Engineer: This site on bacterial acylphosphatase mixes exposed hydrophobic side chains with positive charges and open backbone groups. How does a helical minibinder cover the greasy parts while giving the polar ones partners?

The target sequence is MKGVHLRIGGKVQGVFFRAFTRDLANSLGICGFVQNEPDGSVTVEAEGPAERIQSFIEGLRTGPPRAKVMTFALEEQPEKGYVGFELRR

The starting binder is MSPMEMIEEADAAAKSGDKAEQRRVLRQFKRFAREFLKNLPLDNEADLDLVEYLAKSGPELIAEMQ

Backbone model:
């Protein structure tokens, strides 16, 4: 099990990014959350099997059709015990 | 049609260069947006995410396909 904290910048709000992220997470069995930030970035915290986390990260670098992922900050973190994947405000 | 399917079809049409397809998909997109906004229960974040998409990306798509 691997936990990550992501901060994603670019054209990533108003492009259905949060729902895309939840759908991707659910398809991979990833738990955590996605949240819009006031500065226009998106925060994602995710935990799951290491290979599934890698696939999740690769999918987020692409994003939904109109997203433009320009920055992608990744930090490993201890598991926090998330249940399911939540869209936060 | 799911929101993600509509979003994918609209982006593909905008990029296609096919004016007849763009007009067909734009009519479909506008109908989808109208029906979604007319019947909204604003009680979950996925619906709010779609509202944000329609507000920010929708005008871009319309301009590209008109």
């Amino acid at each position: 099990m691997k936990g990550v904290h992501l901060r994603i910048g670019g054209k990533v709000q108003g492009v259905f990014f949060r729902a895309f992220t939840r759908d991707l997470a659910n398809s991979l069995g990833i738990c955590g959350f996605v949240q819009n930030e006031p500065d226009g970035s998106v925060t994602v915290e995710a935990e799951g099997p290491a290979e599934r986390i890698q696939s999740f990260i690769e999918g987020l670098r692409t994003g939904p059709p109109r997203a433009k992922v320009m920055t992608f900050a990744l930090e490993e973190q201890p598991e926090k015990g998330y249940v399911g994947f939540e869209l936060r405000r | 049609m799911s929101p993600m399917e509509m979003i994918e079809e609209a982006d593909a049409a905008a990029k296609s260069g096919d004016k007849a397809e763009q007009r067909r998909v734009l009519r479909q997109f506008k109908r989808f947006a109208r029906e979604f906004l007319k019947n909204l229960p604003l009680d979950n974040e996925a619906d709010l995410d779609l509202v944000e998409y329609l507000a920010k990306s929708g005008p871009e798509l319309i301009a590209e396909m008109q």

Analyst: It sets its first and third helices against the site. Every structure and binding effect here is computed, not measured. We compare each design with the template, the best design so far.

Engineer: What does the binder mutation Asp49Phe do to target engagement?

Analyst: Probably much weaker engagement. Asp49, in helix 3, lies against target Phe16 and Arg18, forms a salt bridge with Arg18, and hydrogen-bonds to the backbone of Arg18 and Ala19. Phenylalanine can make none of those polar bonds, which may explain why no reliable complex emerges.

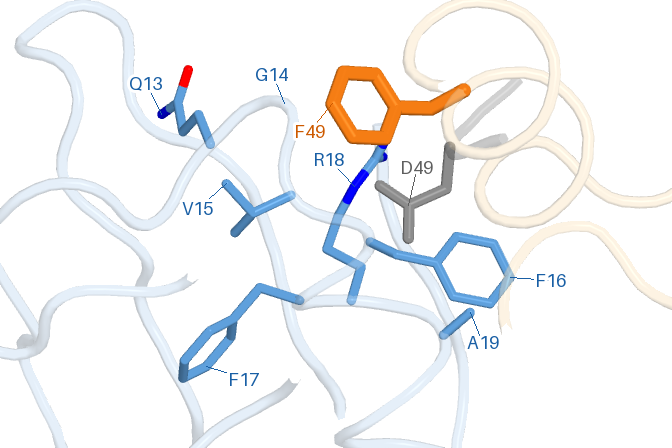
Asp49Phe overlaid on the earlier pose, with the old side chain gray, the new one orange, and target residues including Phe16, Arg18 and Ala19 blue. Only one of the repeated predictions is pictured each time, with dashes for its possible hydrogen bonds; the discussion ignores those that don't recur across predictions.

Engineer: Does Glu52Leu with Glu64Gly retain, exceed or fall short of the template's binding?

Analyst: It falls far short in prediction. In helix 3, Glu52 pairs with target Arg18 and hydrogen-bonds to Asn36, while Glu64 pairs with target Arg66. Both charges go, and the binder's placement becomes uncertain. Either mutation could be responsible.

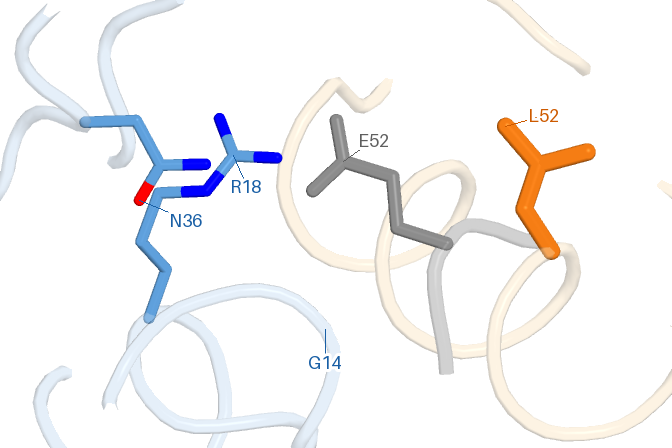
Glu52Leu overlaid on the earlier pose, near target Arg18 and Asn36.

Engineer: Does Glu8Arg with Leu61Val improve binding?

Analyst: Yes, it is predicted to, and this becomes the template. Position 8, in helix 1, goes from grazing target Pro65 to grazing Pro65 and Phe20. In helix 3, Val61 rests on target Arg66 as leucine does. These small differences don't explain the gain or assign it to either mutation.

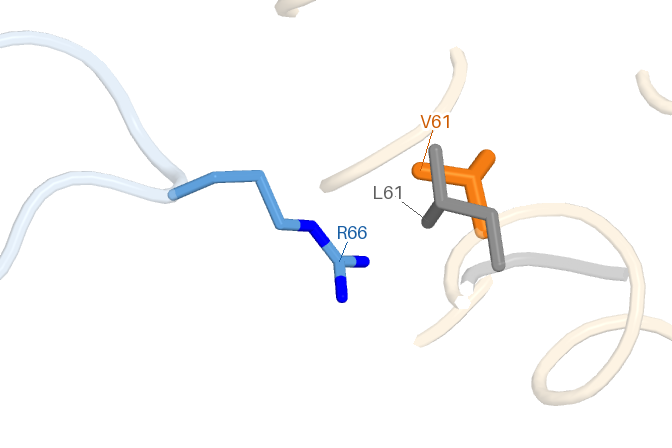
Leu61Val beside target Arg66.

Engineer: Up, down or flat after Leu37Arg?

Analyst: Predicted binding is flat, so the template stays. This helix 2 position makes no lasting target contact with either side chain.

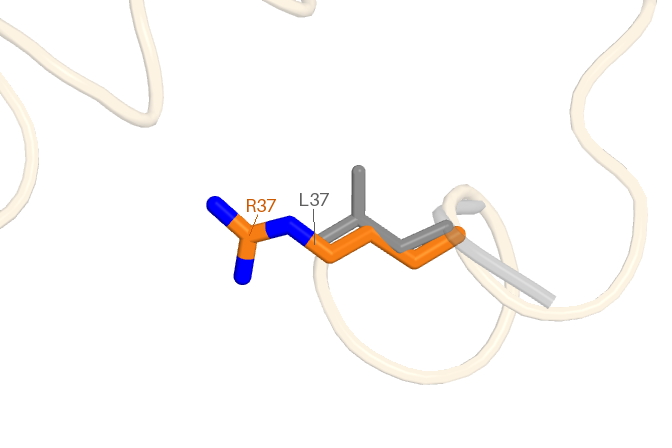
Leu37Arg, with no target residue close enough to draw.

Engineer: Is Leu50Met with Lys56Glu predicted to strengthen or weaken binding?

Analyst: To weaken it greatly. Both sit in helix 3, where position 50 still touches target Phe16 and position 56 still touches target Gly14. One mutation changes shape and the other reverses charge, but the contacts don't reveal the cause.

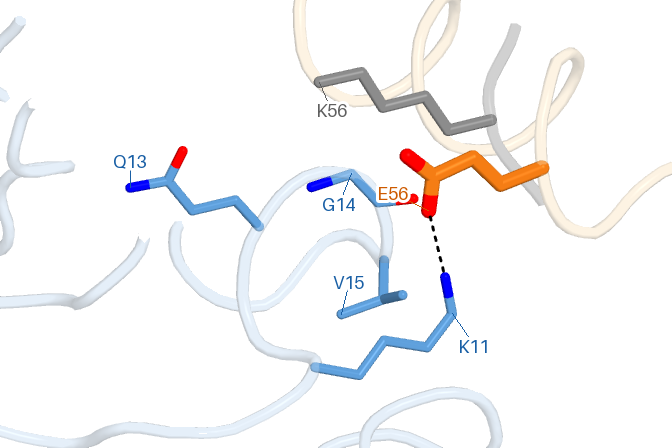
Lys56Glu near target Lys11, Gln13, Gly14 and Val15.

Engineer: What follows for engagement from Tyr53Asp?

Analyst: Probably a large loss. Tyr53, in helix 3, covers target Val15 and Phe16, and with aspartate there is no dependable binding pose. A short, charged side chain is presumably a poor substitute for a broad ring over this hydrophobic loop.

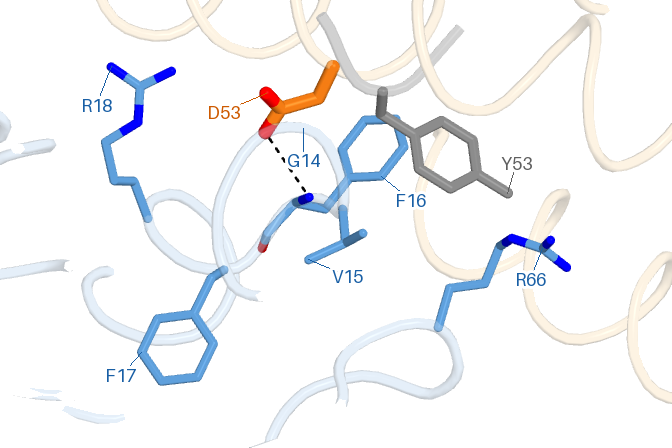
Tyr53Asp near target Val15, Phe16 and Arg18.

Engineer: How does Ala14Glu with Asp49Asn compare with the template?

Analyst: Its predicted binding falls far short, with no trustworthy pose. Ala14, in helix 1, only brushes target Arg66, and glutamate adds bulk and charge there. Asn49 keeps aspartate's size but lacks the charge for target Arg18. That fits a need for Asp49, though the paired mutation prevents a firm conclusion.

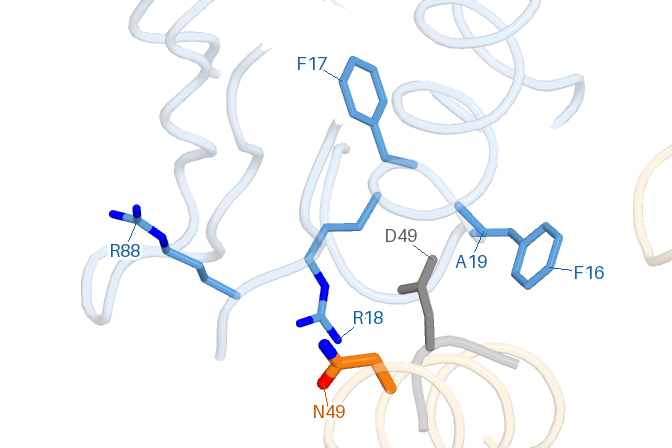
Asp49Asn overlaid on the earlier pose, near target Phe16, Arg18 and Ala19.

Engineer: Does Pro41Asn improve binding?

Analyst: Yes, by a large predicted margin, and it joins Arg8 and Val61 in the template. Neither residue at this binder loop position keeps contact with the target, so contacts offer no explanation. Removing proline's backbone constraint might help the loop position helix 3.

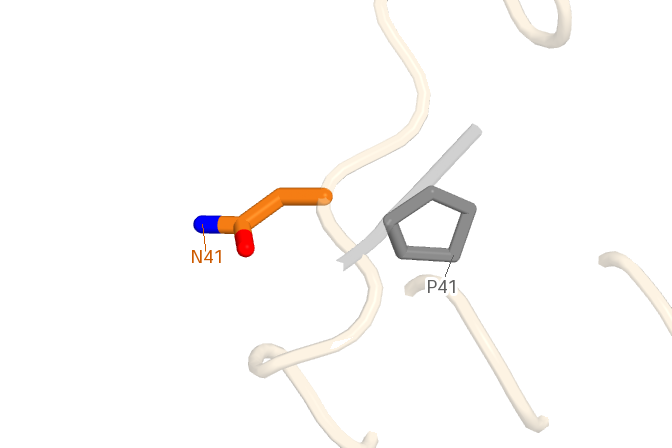
Pro41Asn, with no target residue near enough to show.

Engineer: Which way does binding go after Asp11Tyr?

Analyst: Sharply down, in prediction. Asp11, in helix 1, sits against target Pro65 and forms a salt bridge with Arg66. With tyrosine the complex can't be modelled confidently, plausibly because a bulky neutral ring replaces a compact anion.

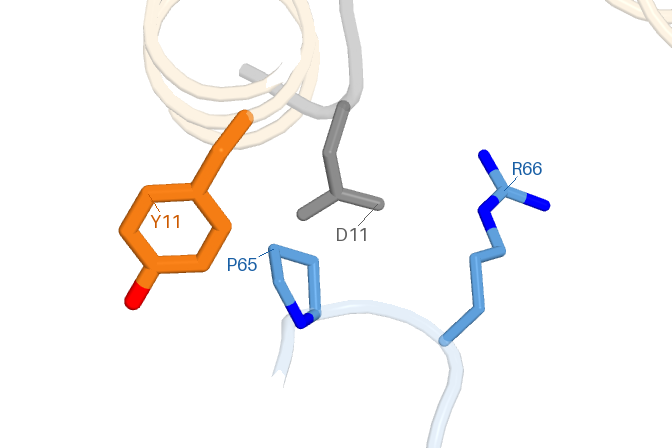
Asp11Tyr overlaid on the earlier pose, beside target Pro65 and Arg66.

Engineer: Does Lys56Glu alone strengthen or weaken binding?

Analyst: Neither; predicted binding stays about the same, and we keep lysine. Both side chains lie against target Gly14, a contact that seems indifferent to charge. This casts suspicion on Leu50Met in the earlier pair, although the template has since changed.

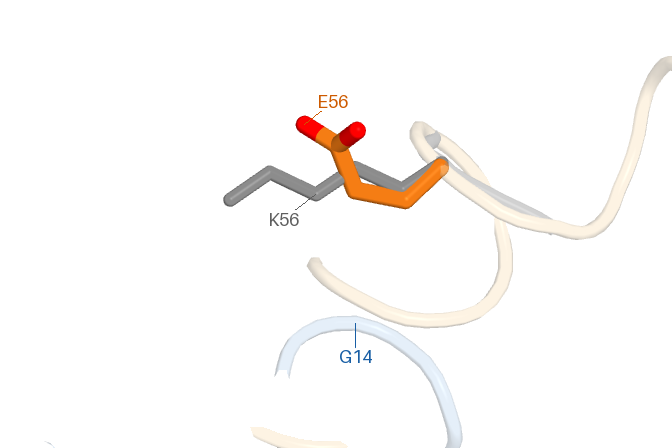
Lys56Glu beside target Gly14.

Engineer: What do you expect for engagement from Lys38Arg with Lys56Glu?

Analyst: Probably no change, so neither is carried forward. Position 38, in helix 2, stays positive and has no stable target contact before or after. Glu56 again preserves the contact with target Gly14.

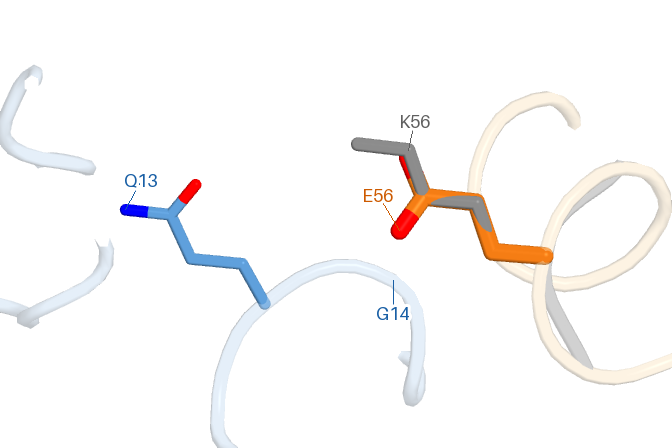
Lys56Glu near target Gln13 and Gly14.

Engineer: Does Asn44Asp retain, exceed or fall short of the template's binding?

Analyst: It is predicted to retain it, and the template stands. The target has several arginines, but this binder loop position has no steady partner as either amide or acid.

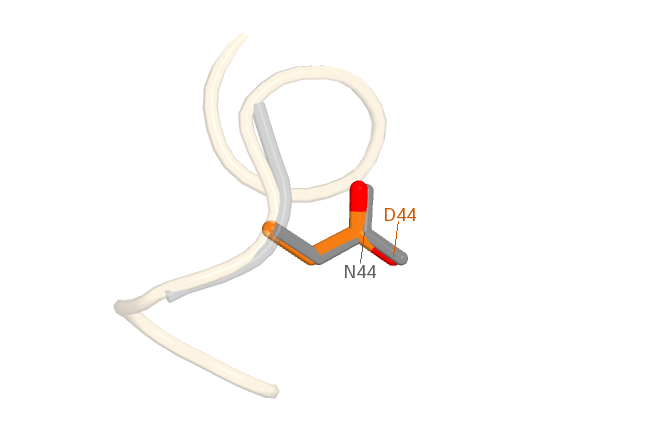
Asn44Asp, with no target residue within drawing range.

Engineer: Does Leu50Trp improve binding?

Analyst: No, it makes predicted binding worse. Tryptophan meets target Phe16 as leucine does, but elsewhere binder Asp11 loses its salt bridge with target Arg66. The larger ring may shift how the binder sits.

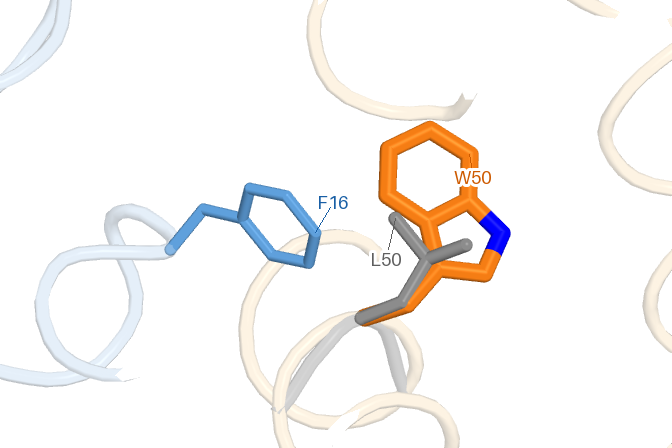
Leu50Trp against target Phe16.

Engineer: Up, down or flat for Leu37Arg with Lys56Glu?

Analyst: Flat in prediction, like each mutation alone, so neither is kept. Arg37 still finds no regular partner on the target, and Glu56 takes lysine's place against target Gly14.

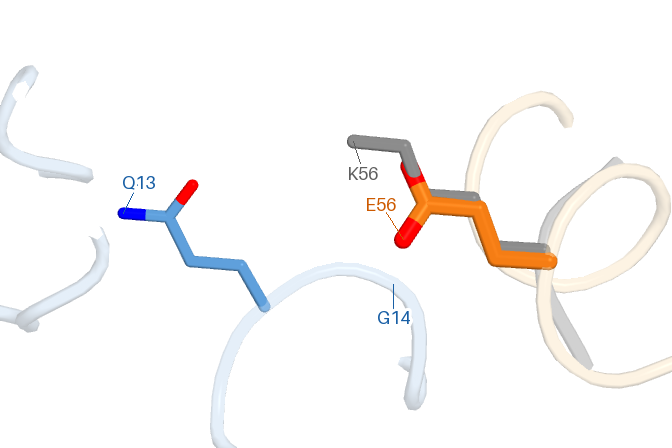
Lys56Glu alongside target Gln13 and Gly14.

Engineer: Is Leu50Ser expected to strengthen or weaken binding?

Analyst: To weaken it greatly. Leucine packs against target Phe16, whereas serine hardly reaches it. Binder Asp49 also loses its hydrogen bond to the backbone of target Arg18, and an added contact between binder Glu45 and target Arg88 doesn't compensate. Taken with tryptophan and, less directly, methionine, this suggests that leucine's particular shape matters.

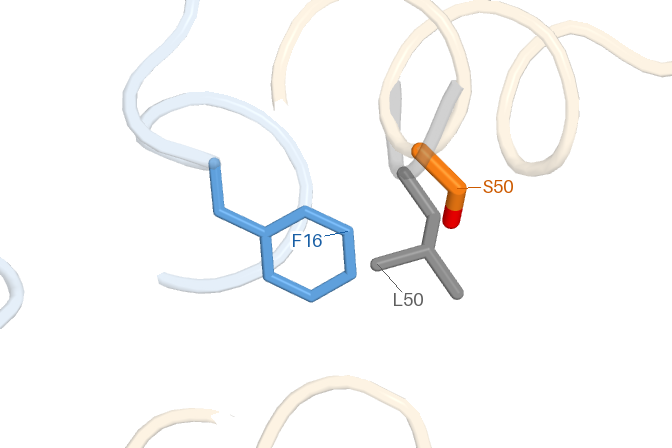
Leu50Ser beside target Phe16.

Engineer: What is the consequence of Glu52Arg for engagement?

Analyst: Probably little change, and glutamate stays. In this template Glu52 hydrogen-bonds to target Asn36 but no longer pairs with Arg18. Arginine gives up that bond and puts a like charge near Arg18, so the contacts don't explain the tolerance. An acid seems dispensable here, at least in this template.

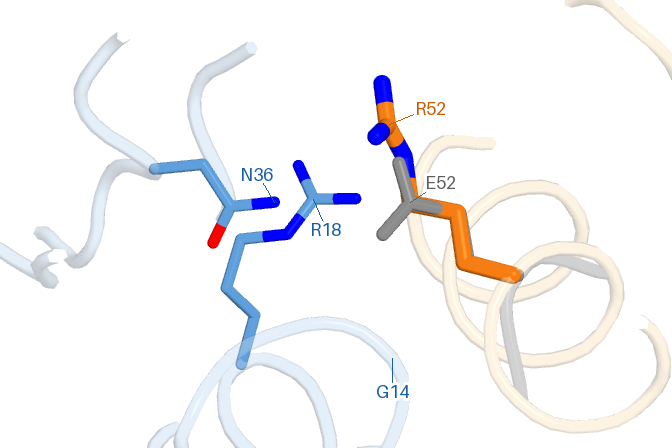
Glu52Arg near target Arg18 and Asn36.

Engineer: How does Asp11Trp measure up to the template?

Analyst: It falls far short in predicted binding, and no convincing pose appears. Like tyrosine, tryptophan removes the charge facing target Arg66 and adds bulk by Pro65. Either effect could account for both results.

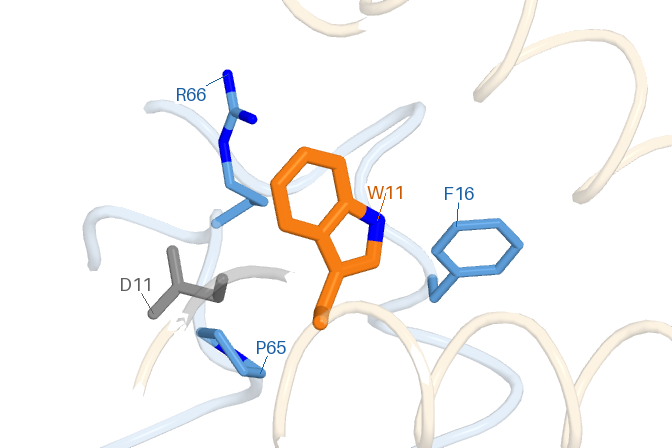
Asp11Trp near target Phe16, Pro65 and Arg66.

Engineer: Which design is best overall?

Analyst: The one carrying Glu8Arg, Pro41Asn and Leu61Val. Its modelled interface is confident, and its predicted binding is far better than the starting design's.

Its sequence is MSPMEMIREADAAAKSGDKAEQRRVLRQFKRFAREFLKNLNLDNEADLDLVEYLAKSGPEVIAEMQ

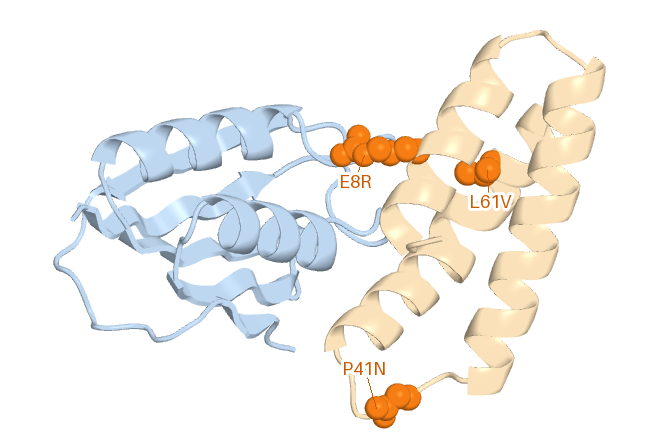
The final complex, with the target pale blue, the binder pale orange, and side chains that differ from the start as orange spheres.

Engineer: So what does this target want from a binder?

Analyst: The predictions favor a fitted hydrophobic cover for target Phe16, flanked by acids. Binder Leu50 and Tyr53 supply that cover with Pro3, Met4 and Ile7. Asp49 holds target Arg18 and the neighboring backbone, while Asp11 pairs with target Arg66.

Further salt bridges run from binder Glu45 to target Arg18 and Arg89, from Glu60 to Lys11 and Arg66, and from Glu64 to Arg66, though no design isolates their value. Away from the interface, asparagine is favored over proline at binder position 41, and positions 52 and 56 tolerate charge reversal.

The predictions argue against aromatic rings at binder positions 11 and 49, aspartate in place of Tyr53, and either a much larger or a small polar side chain in place of Leu50.